The target is the plasmid stabilization protein from an unclassified Acidobacteriota.

Target sequence: MNVSEPASLELTEAVRWYEERRPGWGSRLFDSVTDALTLIEAYSEIGSVRQGPFSARQFRVRGFPYVIVYRVRSDDIYVVAVAHTSRRPGYWSHRD

Starting nanobody, numbered sequentially along the chain shown: EVQLVESGGGLVQAGGSLRLSCVASGILSRNSLLAWYRQPPGNERDWVATIFLSSTVYADSVKGRFTVSRDNAKNTLYLQMNSLEPEDTATYYCWDLNRRIWGQGTLVTVSS

Here is the predicted structure of the unmutated complex.
Amino acid sequence: MNVSEPASLELTEAVRWYEERRPGWGSRLFDSVTDALTLIEAYSEIGSVRQGPFSARQFRVRGFPYVIVYRVRSDDIYVVAVAHTSRRPGYWSHRD
Amino acid sequence: EVQLVESGGGLVQAGGSLRLSCVASGILSRNSLLAWYRQPPGNERDWVATIFLSSTVYADSVKGRFTVSRDNAKNTLYLQMNSLEPEDTATYYCWDLNRRIWGQGTLVTVSS
């Protein structure tokens, strides 16, 4: 499993944002993200297929307004985004 | 149970390089979110860089000059700092989000 640079930055910003508001909440977000990534690695087709030019899948992060956007590649899973649900759908579609 | 110990700080002239190390006393999870922060004298602690799995991200002020890496066999996080500037003067801390622990810090002083 590989995480894109934009997705890693989005995760970092989300963790910092929650931790700044309340100590420990960045860790809770990260635990929920890690749980989601573990499920995706075990069950790569668990996420909902997104409409668009690429076969991206979307899986929610439990308890937080984030989704994991990922692609299943021949050799691995590629995390395209850690997307806040308030953001414009498909804003990540140019990421490779 | 787990402690983080930074080392490699010191005095260096502007334009120089240093490599910081952060050694964990326990096994670092491959899924740990690990970061470097720095606290300039009399200022707040600022985020520098993060590593998660194989992905690395940097603050704009250090991008292209600093490189974060880790060696899981040695339980060590590294920060390679190149083209150092006096504004990089700070105490540098490593941070493990999963365990919510900080190292004790290592001082970097960049003289002009």

Every structure here was modelled, and every effect on binding was predicted by scoring those modelled interfaces; nothing was measured.

Trial 1 made two replacements, F52→L + L97→F, and the pair scored below the parent, which at this stage was the starting nanobody. F52, in CDR2, had sat against the target's L11, F30 and L37. L97, in CDR3, had touched V15, S27 and F30, while its backbone hydrogen-bonded to S27. The model could not place either new side chain with confidence. One possible reason is that leucine lost the aromatic ring at 52, but the trial cannot separate the two changes. The parent was unchanged.

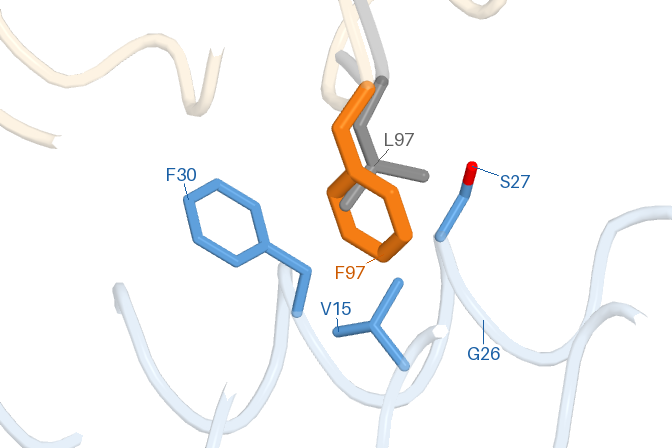
L97→F beside the target's V15, G26, S27 and F30, laid onto the earlier pose, with the old side chain in gray, the new one in orange and the target's residues in blue. Here and below, any dashes link polar atoms that lie close in one sampled model; the text goes by what most predictions agree on, which may be fewer bonds.

Trial 2 tested R100→H in CDR3, which was predicted to be damaging. The parent's R100 rested against the target's S27, a small polar residue, and made no other listed contact. The histidine had no reliable modelled position. Histidine is shorter than arginine and usually carries less positive charge, but one modest contact is too little to explain the drop. The starting nanobody remained the parent.

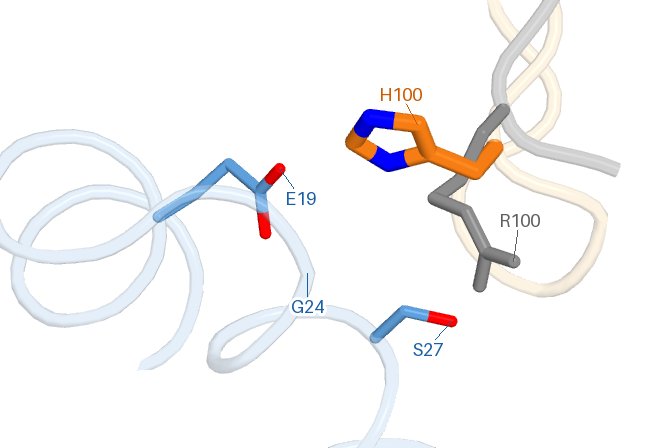
R100→H in CDR3, with the target's E19, G24 and S27.

Trial 3 returned to CDR2 with F52→I alone, and this too scored below the parent. Phenylalanine had filled a greasy patch formed by the target's L11, F30 and L37. Isoleucine is also hydrophobic, but it is smaller and has no ring, which may be why it was a poorer match. Its placement was uncertain, so the new contacts cannot be described. The parent kept F52.

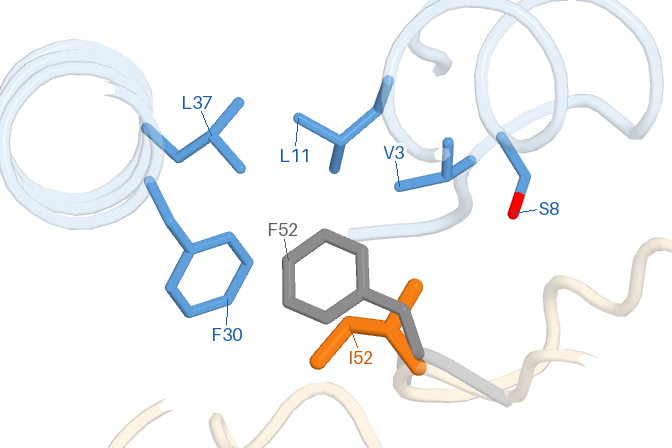
F52→I, laid onto the earlier pose, near the target's V3, S8, L11, F30 and L37.

Trial 4 replaced a polar CDR3 residue with an aromatic one, N98→F. The change was predicted to be damaging. In the parent, N98 lay against the target's F30, so a second ring might have looked like a natural partner. The model, however, gave no trustworthy position for it. Phenylalanine is much bulkier than asparagine, and the site may have lacked room for it. N98 stayed in the parent.

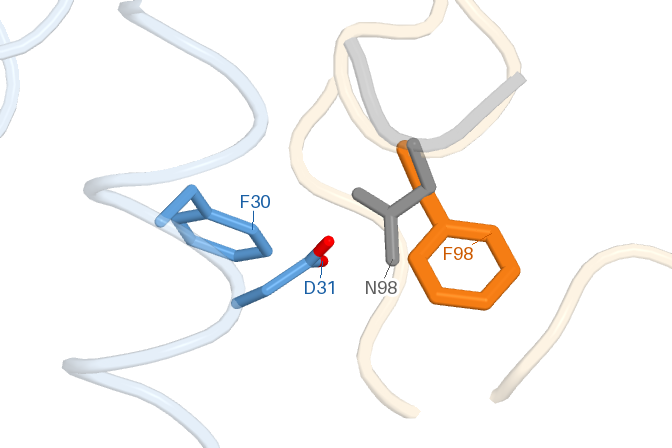
N98→F, laid onto the earlier pose, near the target's F30 and D31.

Trial 5 combined L33→M in CDR1 with S55→T in CDR2, and the pair was predicted to be highly advantageous. L33 had touched the target's L11 and F30; M33 kept both and added V15. S55 had hydrogen-bonded to S8, whereas T55 hydrogen-bonded to the backbone of V3 and also rested against E5 and S8. The binder shifted in the model, and W47 gained contact with L9. Threonine keeps serine's hydroxyl and adds a methyl group, which may have helped it do both jobs, though the credit belongs to the pair. This design became the new parent.

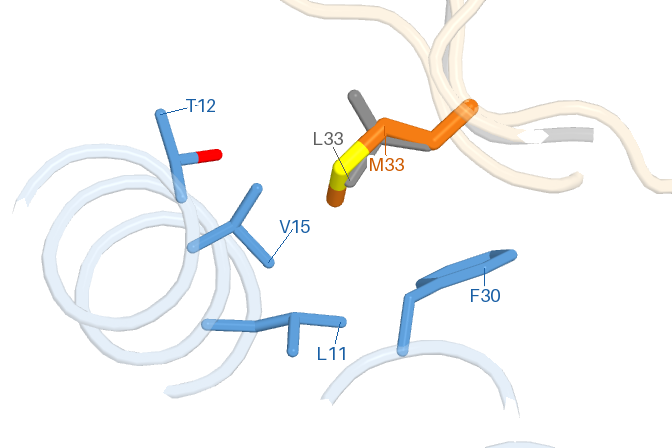
L33→M in CDR1, facing the target's L11, T12, V15 and F30.

Trial 6 made two CDR2 replacements, T55→S + V57→H, and scored far below the parent. S55 went back to hydrogen-bonding with the target's S8, losing the bond to V3's backbone. H57 gained a hydrogen bond to S8 and contact with T12, but lost V57's contact with E5. Elsewhere, W47 lost L9 and T12, and F52 lost L37. Histidine is more polar than valine, which may suit the L9 side of this site less well. The two effects cannot be separated, and the parent kept T55 and V57.

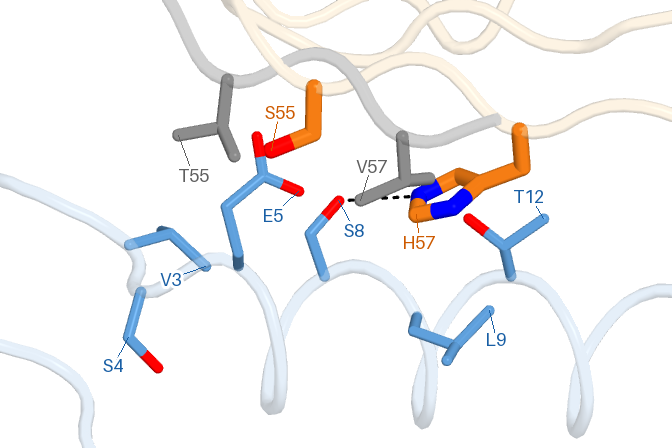
T55→S + V57→H, with the target's V3, S4, E5, S8, L9 and T12.

Trial 7 tested V57→A by itself, and it was predicted to be strongly damaging. V57 had rested against the target's E5, S8 and L9; the smaller A57 made only slight contact with T12. The binder moved in the model, and W47 and F52 lost some of their hydrophobic contacts. The likely reason is size: alanine has too little side chain to cover what valine covered. V57 remained in the parent.

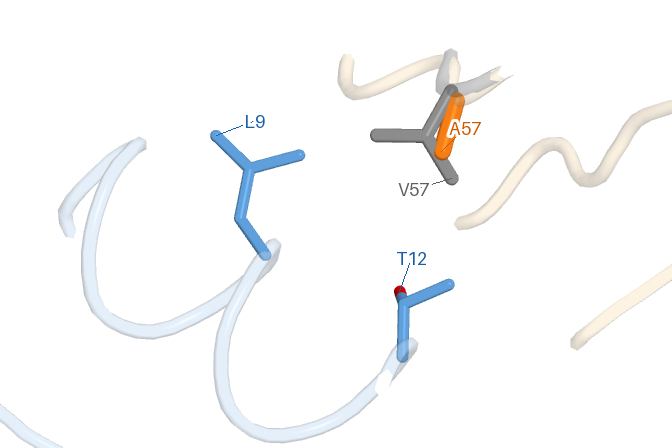
V57→A near the target's L9 and T12, with the old binder laid onto the new pose.

Trial 8 joined M33→E in CDR1 to F52→L in CDR2, and the result scored far below the parent. M33 had been among the target's L11, V15 and F30, while F52 had touched L11, F30, T34 and L37. Neither new side chain was placed confidently. Glutamate brings a negative charge to a hydrophobic surface, a probable cost, but F52's ring was lost in the same step. The parent carried on with M33 and F52.

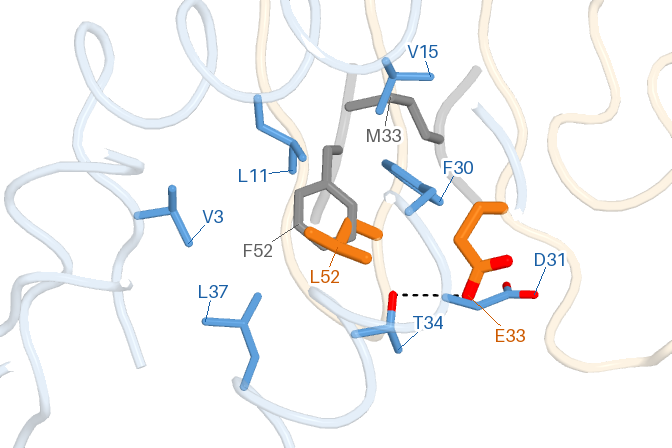
M33→E + F52→L, with the target's V3, L11, V15, F30, D31, T34 and L37.

Trial 9 paired T55→A in CDR2 with N98→T in CDR3, and was predicted to be strongly damaging. T55 had been bonded to the backbone of the target's V3 and had touched E5 and S8. A55 ended up only brushing T12 and R16, in a shifted pose. T98 exchanged contact with F30 for a faint one with M1. Alanine has no hydroxyl, so it could not replace threonine's hydrogen bond, a plausible part of the loss. The parent did not change.

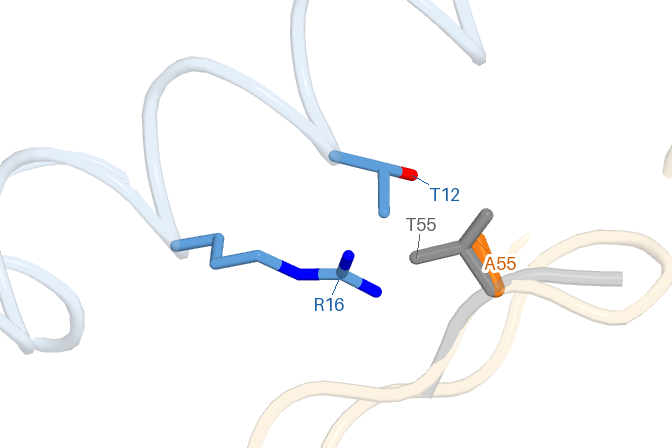
T55→A near the target's T12 and R16, with the old binder laid onto the new pose.

Trial 10 brought together T50→D in CDR2 and R100→N in CDR3, and scored above the parent. T50 had only grazed the target's T12, whereas D50 formed a salt bridge with R16. R100 had rested against G24 and S27; N100 had no lasting contact. The pose shifted, with Y37 hydrogen-bonding to R16 and L53 reaching V3, though W47 lost L9 and T12. The opposite charges of D50 and R16 offer a reasonable explanation, but R100→N was never tested apart from it. Both replacements entered the new parent.

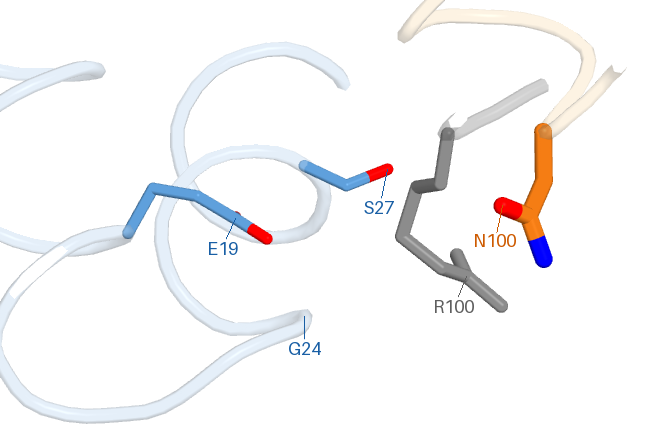
R100→N in CDR3, with the target's E19, G24 and S27.

Trial 11 changed two CDR2 residues, F52→Y + V57→A, and was predicted to be damaging. Y52 kept F52's contacts with the target's L11 and F30 and added S8 and T12. A57, by contrast, only skimmed R16, where V57 had touched T12. T55 also lost its contacts with S8 and T12, and Y37 lost its bond to R16. Alanine's small size may again have counted against it, but tyrosine's added hydroxyl cannot be ruled out as a cause. The parent kept F52 and V57.

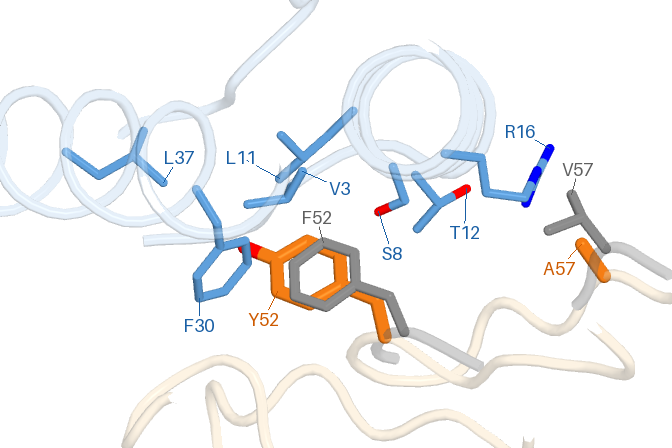
F52→Y + V57→A, with the target's V3, S8, L11, T12, R16, F30 and L37.

Trial 12 made one replacement in CDR2, S54→G, and it was predicted to be advantageous. S54 had barely reached the target's E5, and G54 made no lasting contact, so the gain did not come from the residue's own contacts. The pose shifted: D46 formed a salt bridge with R16, W47 regained L9 and M33 regained L11, while Y37 lost its bond to R16. Glycine has no side chain, which may have let the loop settle differently. G54 was carried into the new parent.

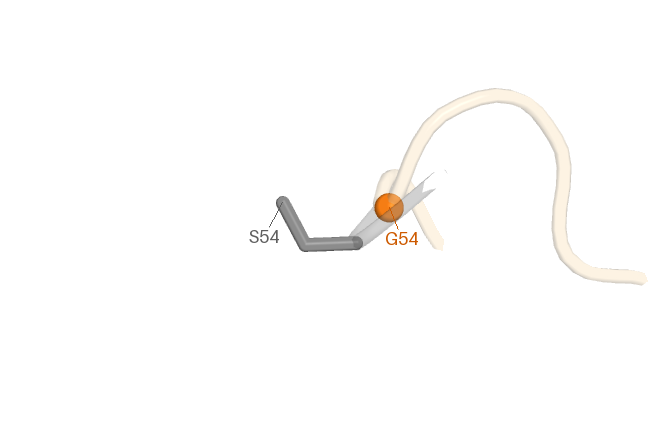
S54→G in CDR2, with the old binder laid onto the new pose and no target residue close enough to be drawn.

Trial 13 combined T55→M in CDR2 with N98→A in CDR3, and scored far below the parent. T55 had again been bonded to the backbone of the target's V3, and had touched E5 and S8. N98 had made only light contact with F30 and D31. Neither new side chain had a dependable position. Methionine cannot supply threonine's hydroxyl, which probably mattered, though N98→A may have contributed. The parent stood.

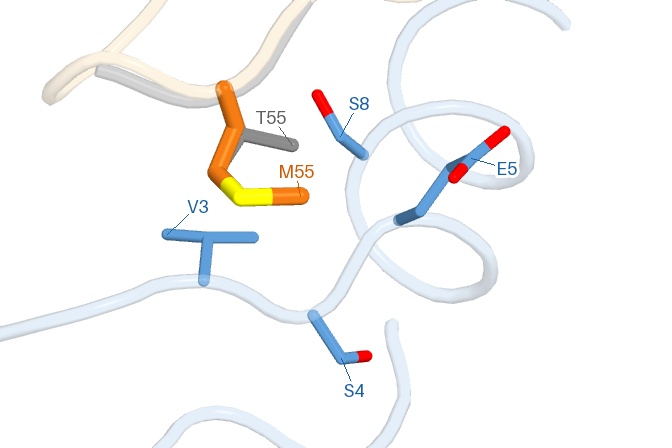
T55→M, laid onto the earlier pose, near the target's V3, S4, E5 and S8.

Trial 14 joined T56→F in CDR2 to W95→V in CDR3, and was predicted to be strongly damaging. Position 56 hardly touched the target's E5 before or after. W95 had covered V15 and E19, while V95 held no steady contact. The D46 salt bridge with R16 was also lost, as were L97's contact with F30 and N100's with S27. Valine is far smaller than tryptophan, a likely reason for the bare patch, but the trial did not isolate it. W95 and T56 stayed.

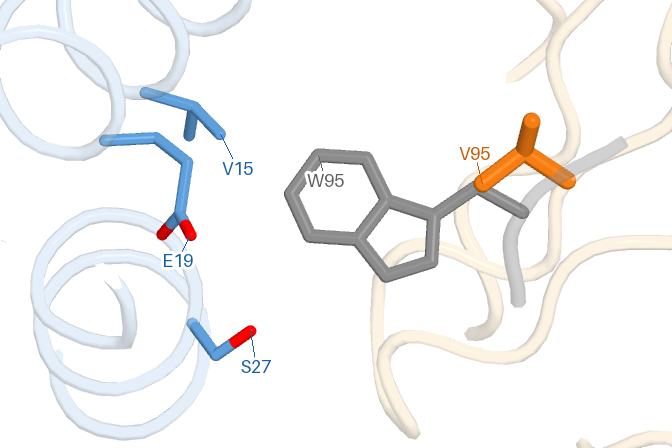
W95→V in CDR3, with the target's V15, E19 and S27.

Trial 15 tested N98→T alone, and it was predicted to be tolerated, scoring level with the parent. Asparagine and threonine each made the same faint contact with the target's F30 and D31. Both are modest in size, polar and uncharged, which fits the lack of change. With no gain to carry forward, the parent kept N98.

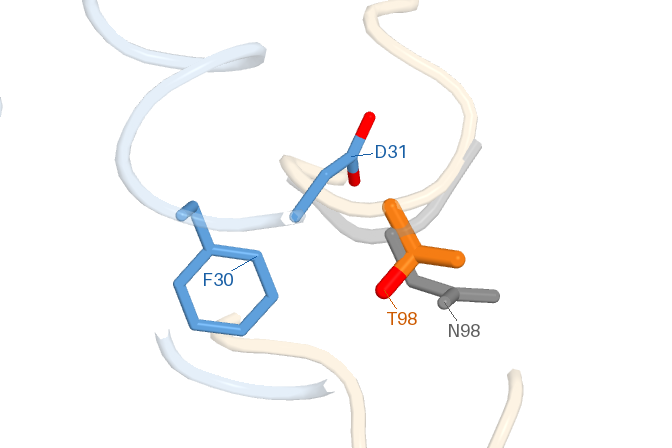
N98→T in CDR3, near the target's F30 and D31.

Trial 16 put a purely hydrophobic side chain at a polar CDR2 position, T55→L, and scored far below the parent. The threonine's bond to the backbone of the target's V3 had no equivalent, since leucine cannot form hydrogen bonds through its side chain. The model did not settle on a position for L55. As this was the only change, the predicted loss can be assigned to position 55. The parent retained T55.

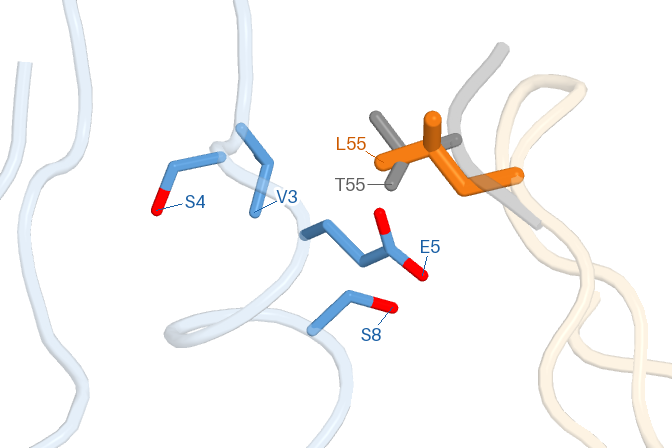
T55→L in CDR2, with the target's V3, S4, E5 and S8.

Trial 17 made two CDR3 replacements, N98→H + N100→D, and was predicted to be strongly damaging. H98 gained a hydrogen bond to the target's D31, but D100 lost N100's contact with S27. The pose shifted, breaking the D46 salt bridge with R16 and separating W47 from L9. One new bond evidently did not make up for these losses, although the contacts do not show which replacement was responsible. The parent was unchanged.

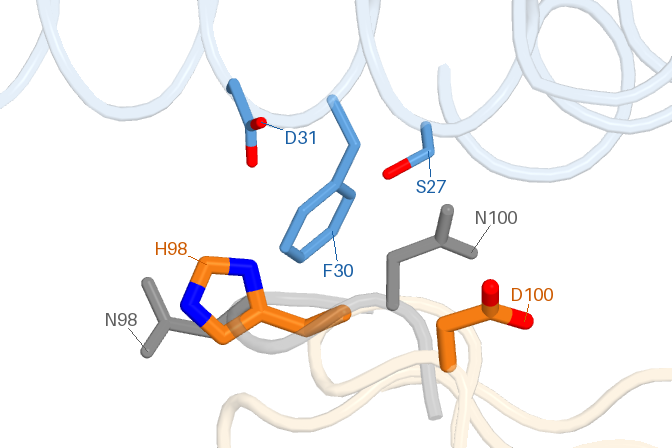
N98→H + N100→D, with the target's S27, F30 and D31.

The best design overall was therefore the one from trial 12, carrying L33→M, T50→D, S54→G, S55→T and R100→N. It was predicted to score far above the starting nanobody.

Final design: EVQLVESGGGLVQAGGSLRLSCVASGILSRNSMLAWYRQPPGNERDWVADIFLGTTVYADSVKGRFTVSRDNAKNTLYLQMNSLEPEDTATYYCWDLNRNIWGQGTLVTVSS

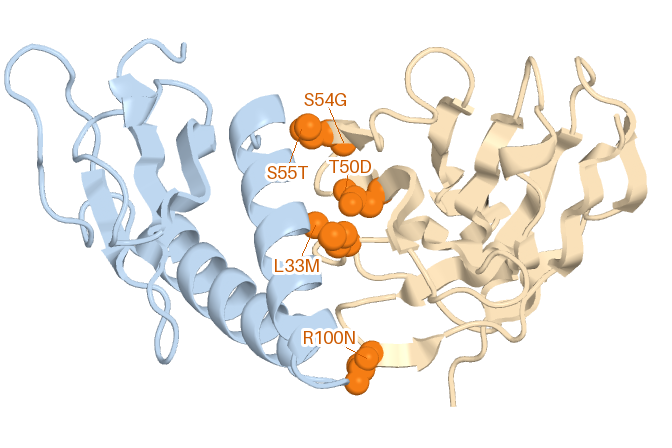
The whole final complex, with the target in pale blue, the binder in pale orange and the side chains that differ from the start as orange spheres.

The predictions favor a binder that covers this target's hydrophobic patch and anchors its polar edge. At 52, they favor phenylalanine against V3, L11, F30 and L37: isoleucine alone was worse, and leucine and tyrosine appeared only in losing pairs. Methionine at 33 suits L11 and F30, though its gain was shared with S55→T, and glutamate there is best avoided. Valine at 57 should not be trimmed to alanine. W95 covers V15 and E19, and its loss to valine is suspect rather than proven.

Position 55 needs threonine, which bonds to V3's backbone while touching E5 and S8. Leucine alone was strongly damaging, and serine, alanine and methionine all fell in losing pairs. Near R16, acidic side chains look useful: D46 forms the salt bridge in the final model, where D50 hydrogen-bonds to T12 instead. K63 likewise pairs with E5. Glycine at 54 helped without touching the target.

In CDR3, position 98 accepts asparagine or threonine but not phenylalanine. Asparagine at 100 sits against S27, though its benefit was never separated from that of D50; histidine was worse in the original parent, and aspartate failed alongside N98→H. The main things to avoid are lost bulk at 57, a lost ring at 52 and a lost hydroxyl at 55.